A helix that displays oily side chains among charged ones, next to a largely polar loop, poses a mixed chemical problem: a binder has to cover the greasy surface without stranding polar groups away from water. This site lay on the addiction module toxin RelE from an unclassified Methanosphaera.

The target sequence was: MYRTTFKEGFLEDTKKIKDKKSQENLKKKIEEIATILEFSPNHFKPLKKPLQGYSRVHVNDSFVLIFRVYSDDKTVDFVKYAHHDEAY

The starting minibinder, 90 residues long, was: QKIEGLSSKERKFIREVLELLGELQDKLSEKESAELFKLAVEFLKVAMAKGGPKKKSIQKILDKIKKFLKENKQEKFLKKLEKIEKKFNQ

A model of the two together, with the target as the first chain:
């Protein structure tokens, strides 16, 4: 499984999550992403401007997880968790 | 770090399937990409099961992925998946 790192802004985003189930789903999704990357570092398509070089995955119907893959270091850096209307 | 319970052949199979599904992401809507991600996760859980991948469980998840590819008119990706499957079964 890839090593996971978290930007300060991401940690602030997670503090806003009200319920335990949503926190557990986010943790599960992070682990799933990190495990997929172990086999397939290019699995997630990089976004275009303004988030060039980042990737996006839906956590649920309304929220997205923004991250960046550093395959040389086997690290995935999570930068944002936000409602898809506010993801930028 | 390493997936210790998997053979080289099994690791190559998992990588090839996941790489194929990753290539498809560019061609899908957000809703379709979310469904494909769920299939990729299910495949990985089955392929990494304790005691190694079970043939019936692998076939079931590959059939789900094949159905998804057919429903989304991805014939080229379907043929590629079938080639990967044949190589794994040799």

All structures and binding effects here were computed, not measured, and may be mistaken.

At the outset, binder Ile3, Leu6, Ile14, Arg15, Leu18, Leu44 and Met48 surrounded target Phe39, while binder Phe37 lay against a patch including target Ile33, Ile36, Phe44 and Val57. Each mutant was made from, and compared with, the best design so far, called the incumbent.

The first mutant combined R15Q and G22S in the binder's first helix with A40L in its second. Arg15 had rested on target Phe39, while Gly22 and Ala40 only grazed target His43. In this variant, predicted binding was far weaker than in the incumbent. Ser22 and binder Gln25 engaged target His43, but Gln15 scarcely reached Phe39, binder Glu30 lost its salt bridge to target Arg56, and binder Leu44 left target Thr35. The losses probably outweighed the gains, though no single change could be blamed.

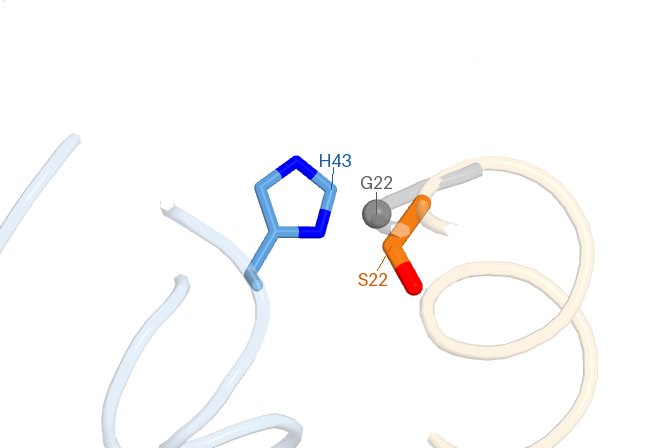
G22S is shown beside target His43, with the old side chain in gray, the new in orange and the target's residues in blue. These views use one predicted model apiece and draw its polar contacts as dashes; the description keeps to bonds found in a majority of the models.

D26G removed a binder loop aspartate that lay against target Lys45 and formed a salt bridge with it. The resulting binder was predicted to be about as tight as the incumbent, which stayed. Gly26 hardly met the lysine. Exposed ion pairs often gain little over being solvated separately, which may explain why this one seemed dispensable.

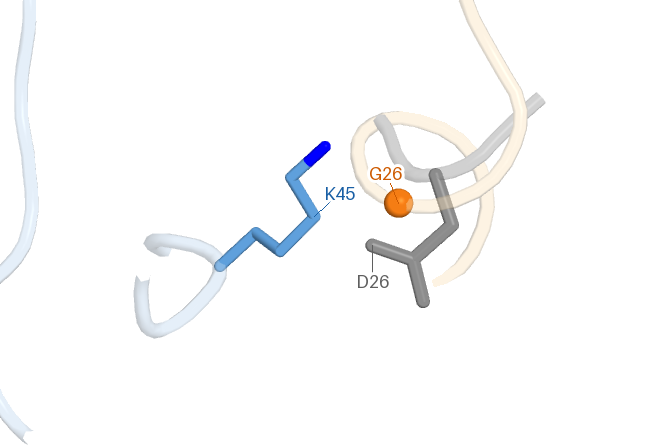
D26G is shown with target Lys45.

E19D shortened a first-helix glutamate that had only brushed target Phe39 and Ser40. Predicted affinity after this change improved, and the mutant became the incumbent. Asp19 hydrogen-bonded to Ser40, and binder Leu18 settled against the same serine. Since the charge was unchanged, the likely gain was geometric, with the shorter side chain holding its carboxylate where the serine could use it.

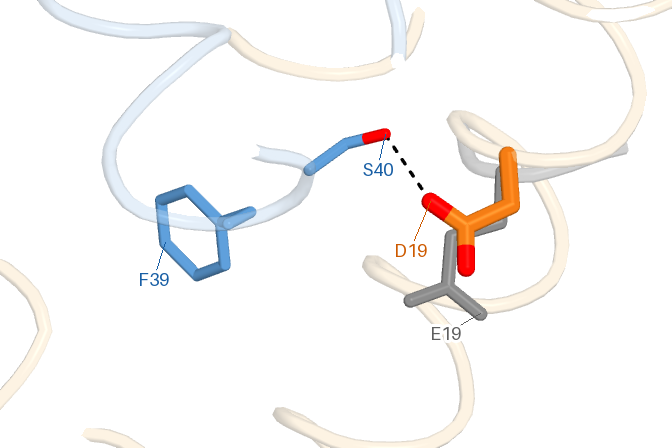
E19D is shown with target Phe39 and Ser40.

R15Y put an aromatic ring in place of the binder arginine lying on target Phe39. In this variant, the modelled association was far weaker than in the incumbent. Tyr15 sat on target Ser40 instead, and both Leu18 and Asp19 of the binder lost their contacts with that serine. The rigid ring apparently gave up one useful interaction while crowding out its neighbours.

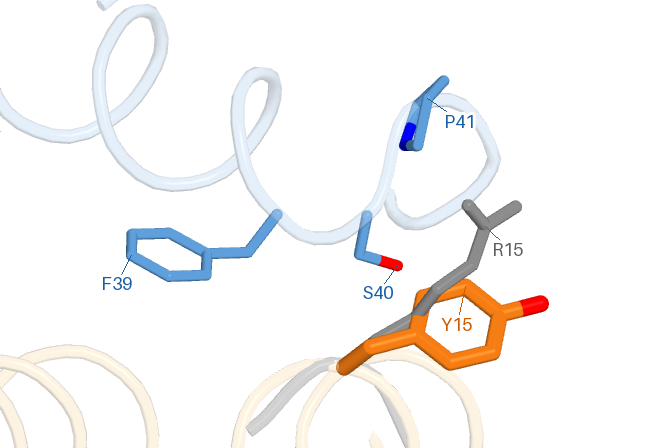
R15Y is shown with target Phe39, Ser40 and Pro41.

The next mutant carried A40N, K50E and L78A. Binder Ala40 had been at the edge of contact with target His43, while Lys50, in a loop, and Leu78, in the fourth helix, had no lasting target contact. The result was a tighter predicted binder, and all three changes joined E19D in the incumbent. Asn40 hydrogen-bonded to His43, although binder Glu30 lost its hydrogen bond to target His58 and binder Leu44 left target Thr35. Pairing an amide with the histidine was a plausible source of the gain, but Glu50 and Ala78, still off the interface, could have acted through charge or folding.

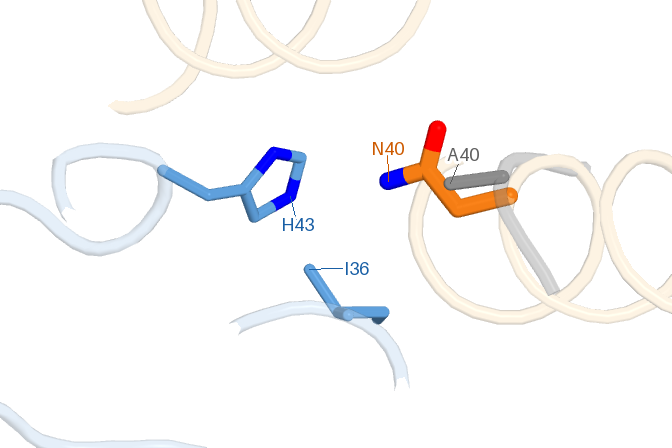
A40N is shown with target Ile36 and His43.

I3Y enlarged a loop residue near the binder's amino terminus that had touched target Glu38 and Phe39. Computed affinity afterwards was essentially unchanged, and the change was not kept. Tyr3 retained those partners, reached target Met1 and Thr35, and hydrogen-bonded to the Met1 backbone. Binder Glu30 and Leu44 also recovered the interactions they had just lost. The richer set of contacts did not explain the flat result.

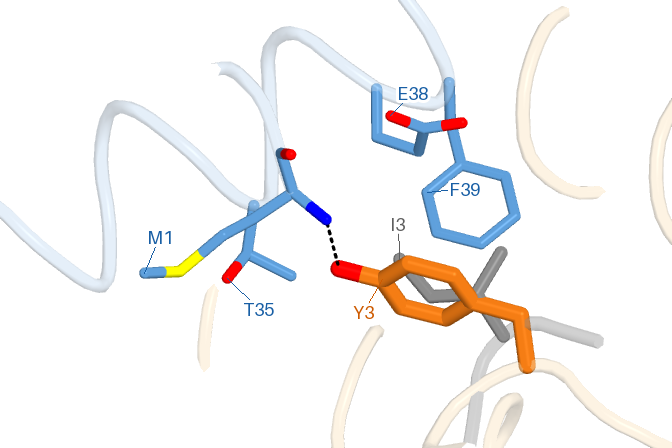
I3Y is shown with target Met1, Thr35, Glu38 and Phe39.

Q25A, E30D and M48L came together. In the incumbent, first-helix Gln25 hydrogen-bonded to the backbone of target His43, while in the second helix Glu30 leaned on target His58 and Met48 covered target Thr35 and Phe39. In this variant, binding was predicted to be about as strong as before, so the incumbent stood. Ala25 lost touch with the target, Asp30 stayed on His58, and Leu48 kept only Phe39. Unless the changes offset one another, neither the glutamine's hydrogen bond nor the methionine's reach to Thr35 was worth much.

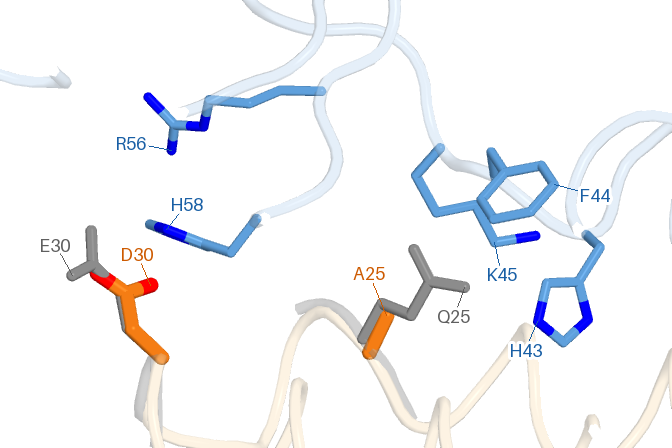
E30D and Q25A are shown with target His43, Phe44, Lys45, Arg56 and His58.

Another mutant joined I14F, in the first helix, with Q25M and E30F. The original binder residues had met target Phe39, the His43 backbone and His58, respectively. This binder was modelled as far looser than the incumbent. Phe14 and Phe30 kept the same partners, and binder Leu18 and Ala47 gained contact with Phe39, but Met25 only skimmed His43. That hydrogen bond had seemed dispensable in the previous mutant, so poorly accommodated rings or the lost negative charge were likelier causes, though the contacts did not settle the matter.

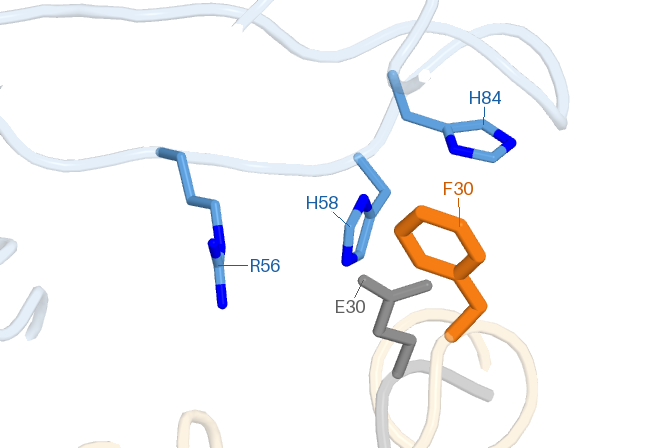
E30F is shown with target Arg56, His58 and His84.

R15L exchanged the binder arginine on target Phe39 for a shorter, branched hydrocarbon. Expected affinity after the change was reduced. Leu15 made only glancing contact with the ring. Taken with the glutamine and tyrosine mutants, this suggested that the position needed a long, flexible side chain, perhaps with a positive charge, more than it needed greasiness.

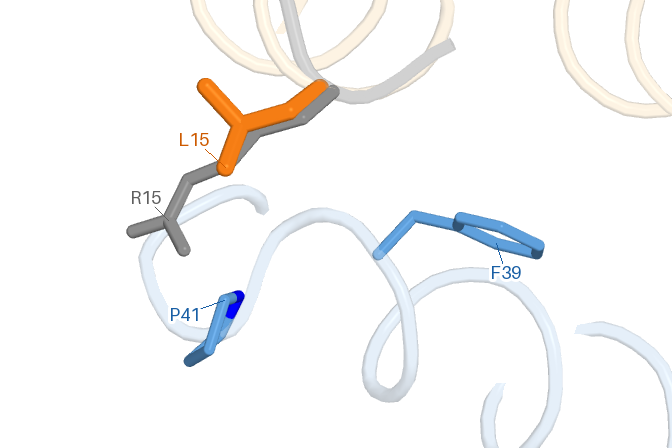
R15L is shown with target Phe39 and Pro41.

L18S altered a first-helix leucine that nestled against target Ile36 and Ser40 and made a backbone hydrogen bond to target His43. In this variant, the predicted hold on the target was weaker than in the incumbent. Ser18 preserved the backbone bond but lost the packing. Binder Asn40 also let go of His43, and binder Leu44 of target Phe39. New hydrogen bonds from binder Asp19 and Glu30 did not compensate, probably because serine left a hydrophobic space unfilled.

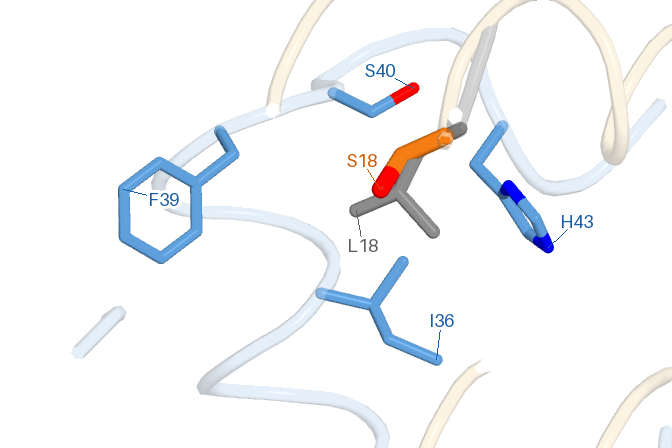
L18S is shown with target Ile36, Phe39, Ser40 and His43.

L6A, I14F and E30K were then combined. Binder Leu6, in a loop, and Ile14 had both touched target Phe39, and Glu30 had lain on target His58. The resulting binder was predicted to be looser than the incumbent. Ala6 no longer reached the target, Phe14 stayed on Phe39, and Lys30 hydrogen-bonded to the backbone of target Asp61. Binder Leu18 and Ala47 again met Phe39, while binder Ile3 left target Glu38. Both mutants containing Phe14 had fared poorly, but both also removed the acid at position 30, so the causes remained entangled.

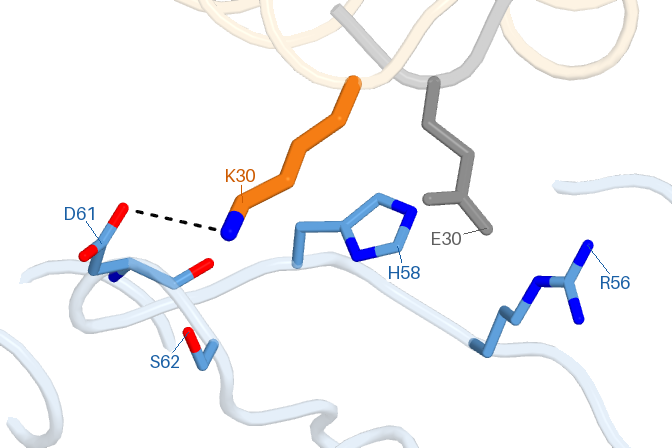
E30K is shown with target Arg56, His58, Asp61 and Ser62.

L18M, L44F and M48W reshaped the binder's hydrophobic face, where Leu18 had contacted target Ile36, Ser40 and His43, Leu44 target Ile36 and Phe39, and Met48 target Thr35 and Phe39. Predicted affinity after these changes was greatly reduced. The binder could not be placed reliably on the target, so there were no new contacts to read. Overfilling of the space around Phe39 was one possible explanation.

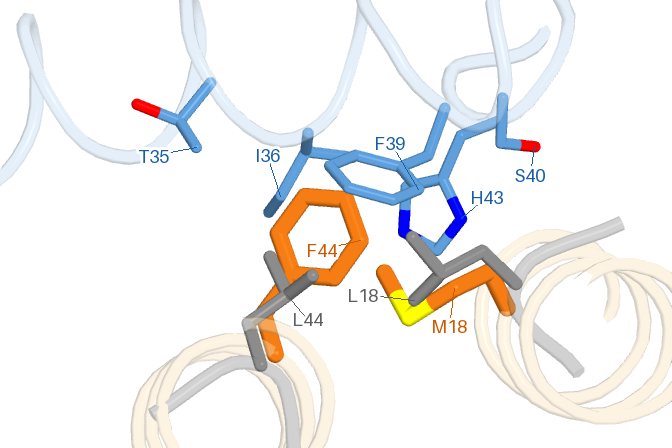
L18M and L44F are shown with target Thr35, Ile36, Phe39, Ser40 and His43.

A related mutant carried I14V, L18F and L44F, trimming the binder isoleucine on target Phe39 and enlarging the leucines that shared target Ile36. In this variant, computed binding was far weaker than in the incumbent. Again no trustworthy arrangement of the complex emerged. The recurrence of L44F made it a suspect, but it was never tested alone, and Leu18 had been replaced both times.

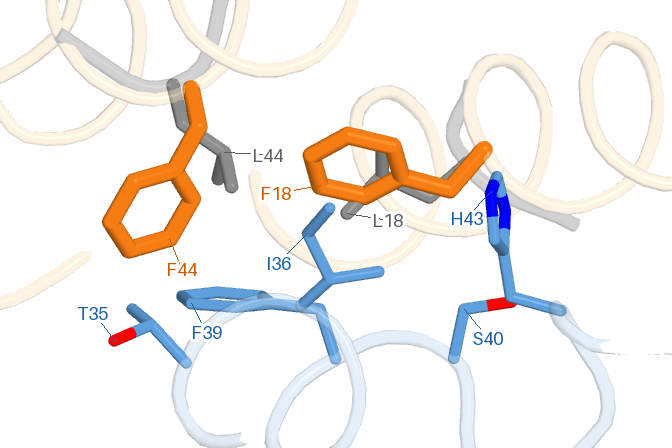
L18F and L44F are shown with target Thr35, Ile36, Phe39, Ser40 and His43.

R15K and Q25D changed the binder arginine on target Phe39 and the glutamine bonded to the target's His43 backbone. The resulting binder was predicted to be tighter, and it became the incumbent. Lys15 stayed on Phe39, consistent with a preference for a long, positive side chain. Asp25 lay against target Phe44 and Lys45 and hydrogen-bonded to the latter's backbone. Binder Leu18 also gained packing against His43, and binder Glu30 a hydrogen bond to target His84. A carboxylate probably suited a backbone amide beside a positive side chain, although the two changes could not be credited separately.

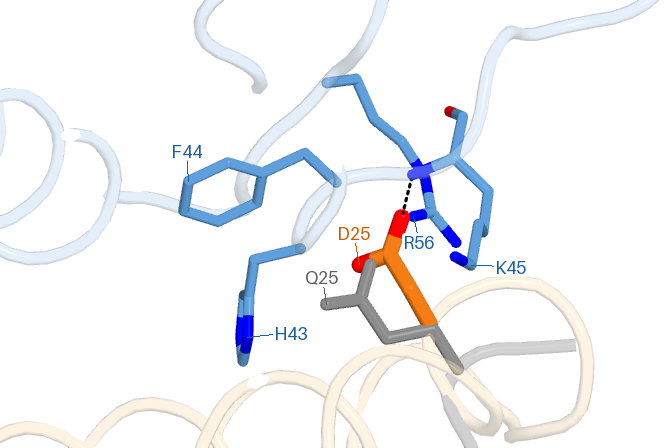
Q25D is shown with target His43, Phe44, Lys45 and Arg56.

V41R and M48Y both fell in the second helix, where Val41 had touched target Glu32 and Met48 had covered target Thr35 and Phe39. Modelled affinity after this pair dropped sharply. Tyr48 kept the methionine's partners, but Arg41 came close to the like charge of target Lys28. Binder Leu18 also traded its packing against target Ile36, Ser40 and His43 for Phe39. Repulsion, displacement by the bulkier ring, or both could have been responsible.

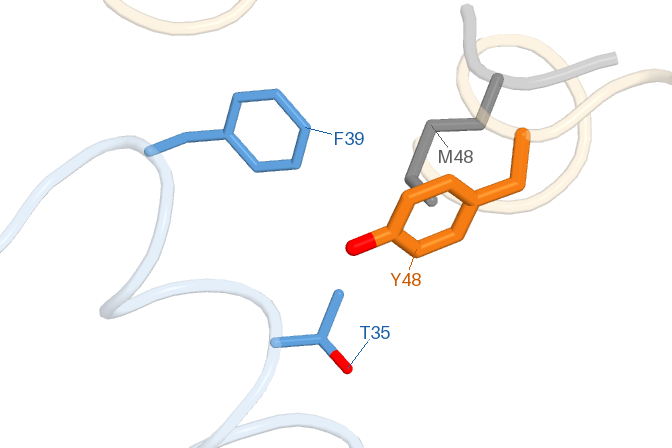
M48Y is shown with target Thr35 and Phe39.

L18V, E23R and F37K were tried together. Binder Leu18 had touched target Ile36, Ser40 and His43, and first-helix Glu23 had formed a salt bridge with target Lys45. Second-helix Phe37 had lain among target Lys29, Glu32, Ile33, Ile36, Phe44 and Val57. This binder was predicted to be far looser than the incumbent, and its position on the target was uncertain. A charge in a greasy patch, a reversed ion pair and a shortened leucine were all plausible costs.

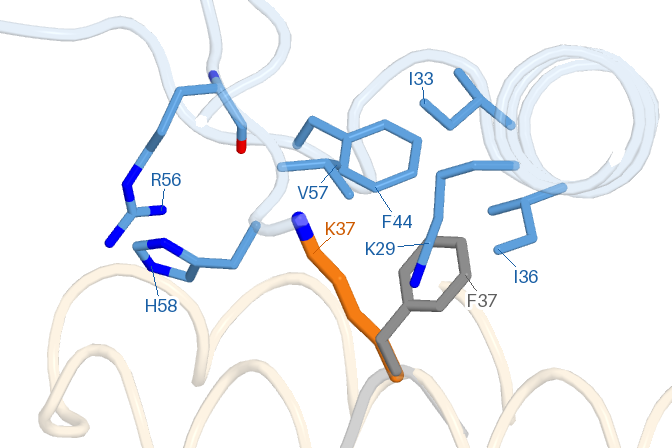
F37K, with the mutant overlaid on the earlier design's pose, is shown with target Lys29, Ile33, Ile36, Phe44, Arg56, Val57 and His58.

The best design overall carried R15K, E19D, Q25D, A40N, K50E and L78A. It was predicted to bind far better than the start, with a confidently modelled interface.

Its sequence was: QKIEGLSSKERKFIKEVLDLLGELDDKLSEKESAELFKLNVEFLKVAMAEGGPKKKSIQKILDKIKKFLKENKQEKFAKKLEKIEKKFNQ

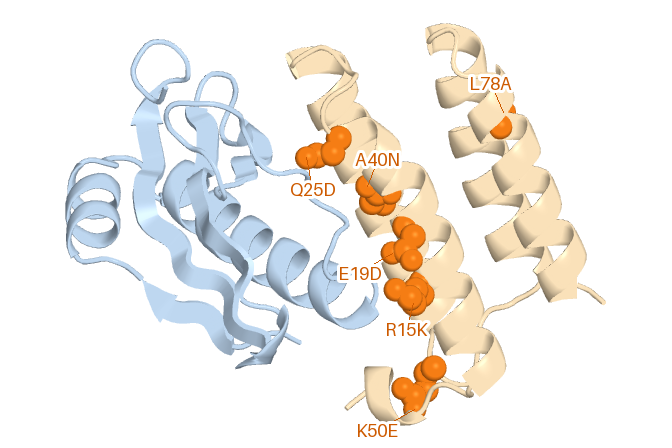
The final complex is shown with the target in pale blue, the binder in pale orange and the side chains that differ from the start as orange spheres.

The predictions favored a closely fitted hydrophobic centre. Binder Ile3, Leu6, Ile14, Leu44 and Met48 enclosed target Phe39, joined by lysine or arginine at position 15. Binder Leu18 covered target Ile36 and the adjoining loop, and binder Phe37 occupied the patch around target Ile33, Phe44 and Val57.

Around that centre, they favored short polar side chains on the binder: aspartate at 19 for target Ser40, the only gain traced to a single change, then asparagine at 40 for target His43 and aspartate at 25 for the target's Lys45 backbone. The best design also kept acids at 23 and 30, facing target Lys45 and His58 respectively, whereas binder position 26 tolerated glycine and position 3 tyrosine.

The predictions disfavored serine at binder position 18 and leucine or tyrosine at 15. With less certainty, because the changes came in groups, they also argued against aromatic rings at 14, 18, 30, 44 and 48, and against positive charges at 23, 30, 37 and 41.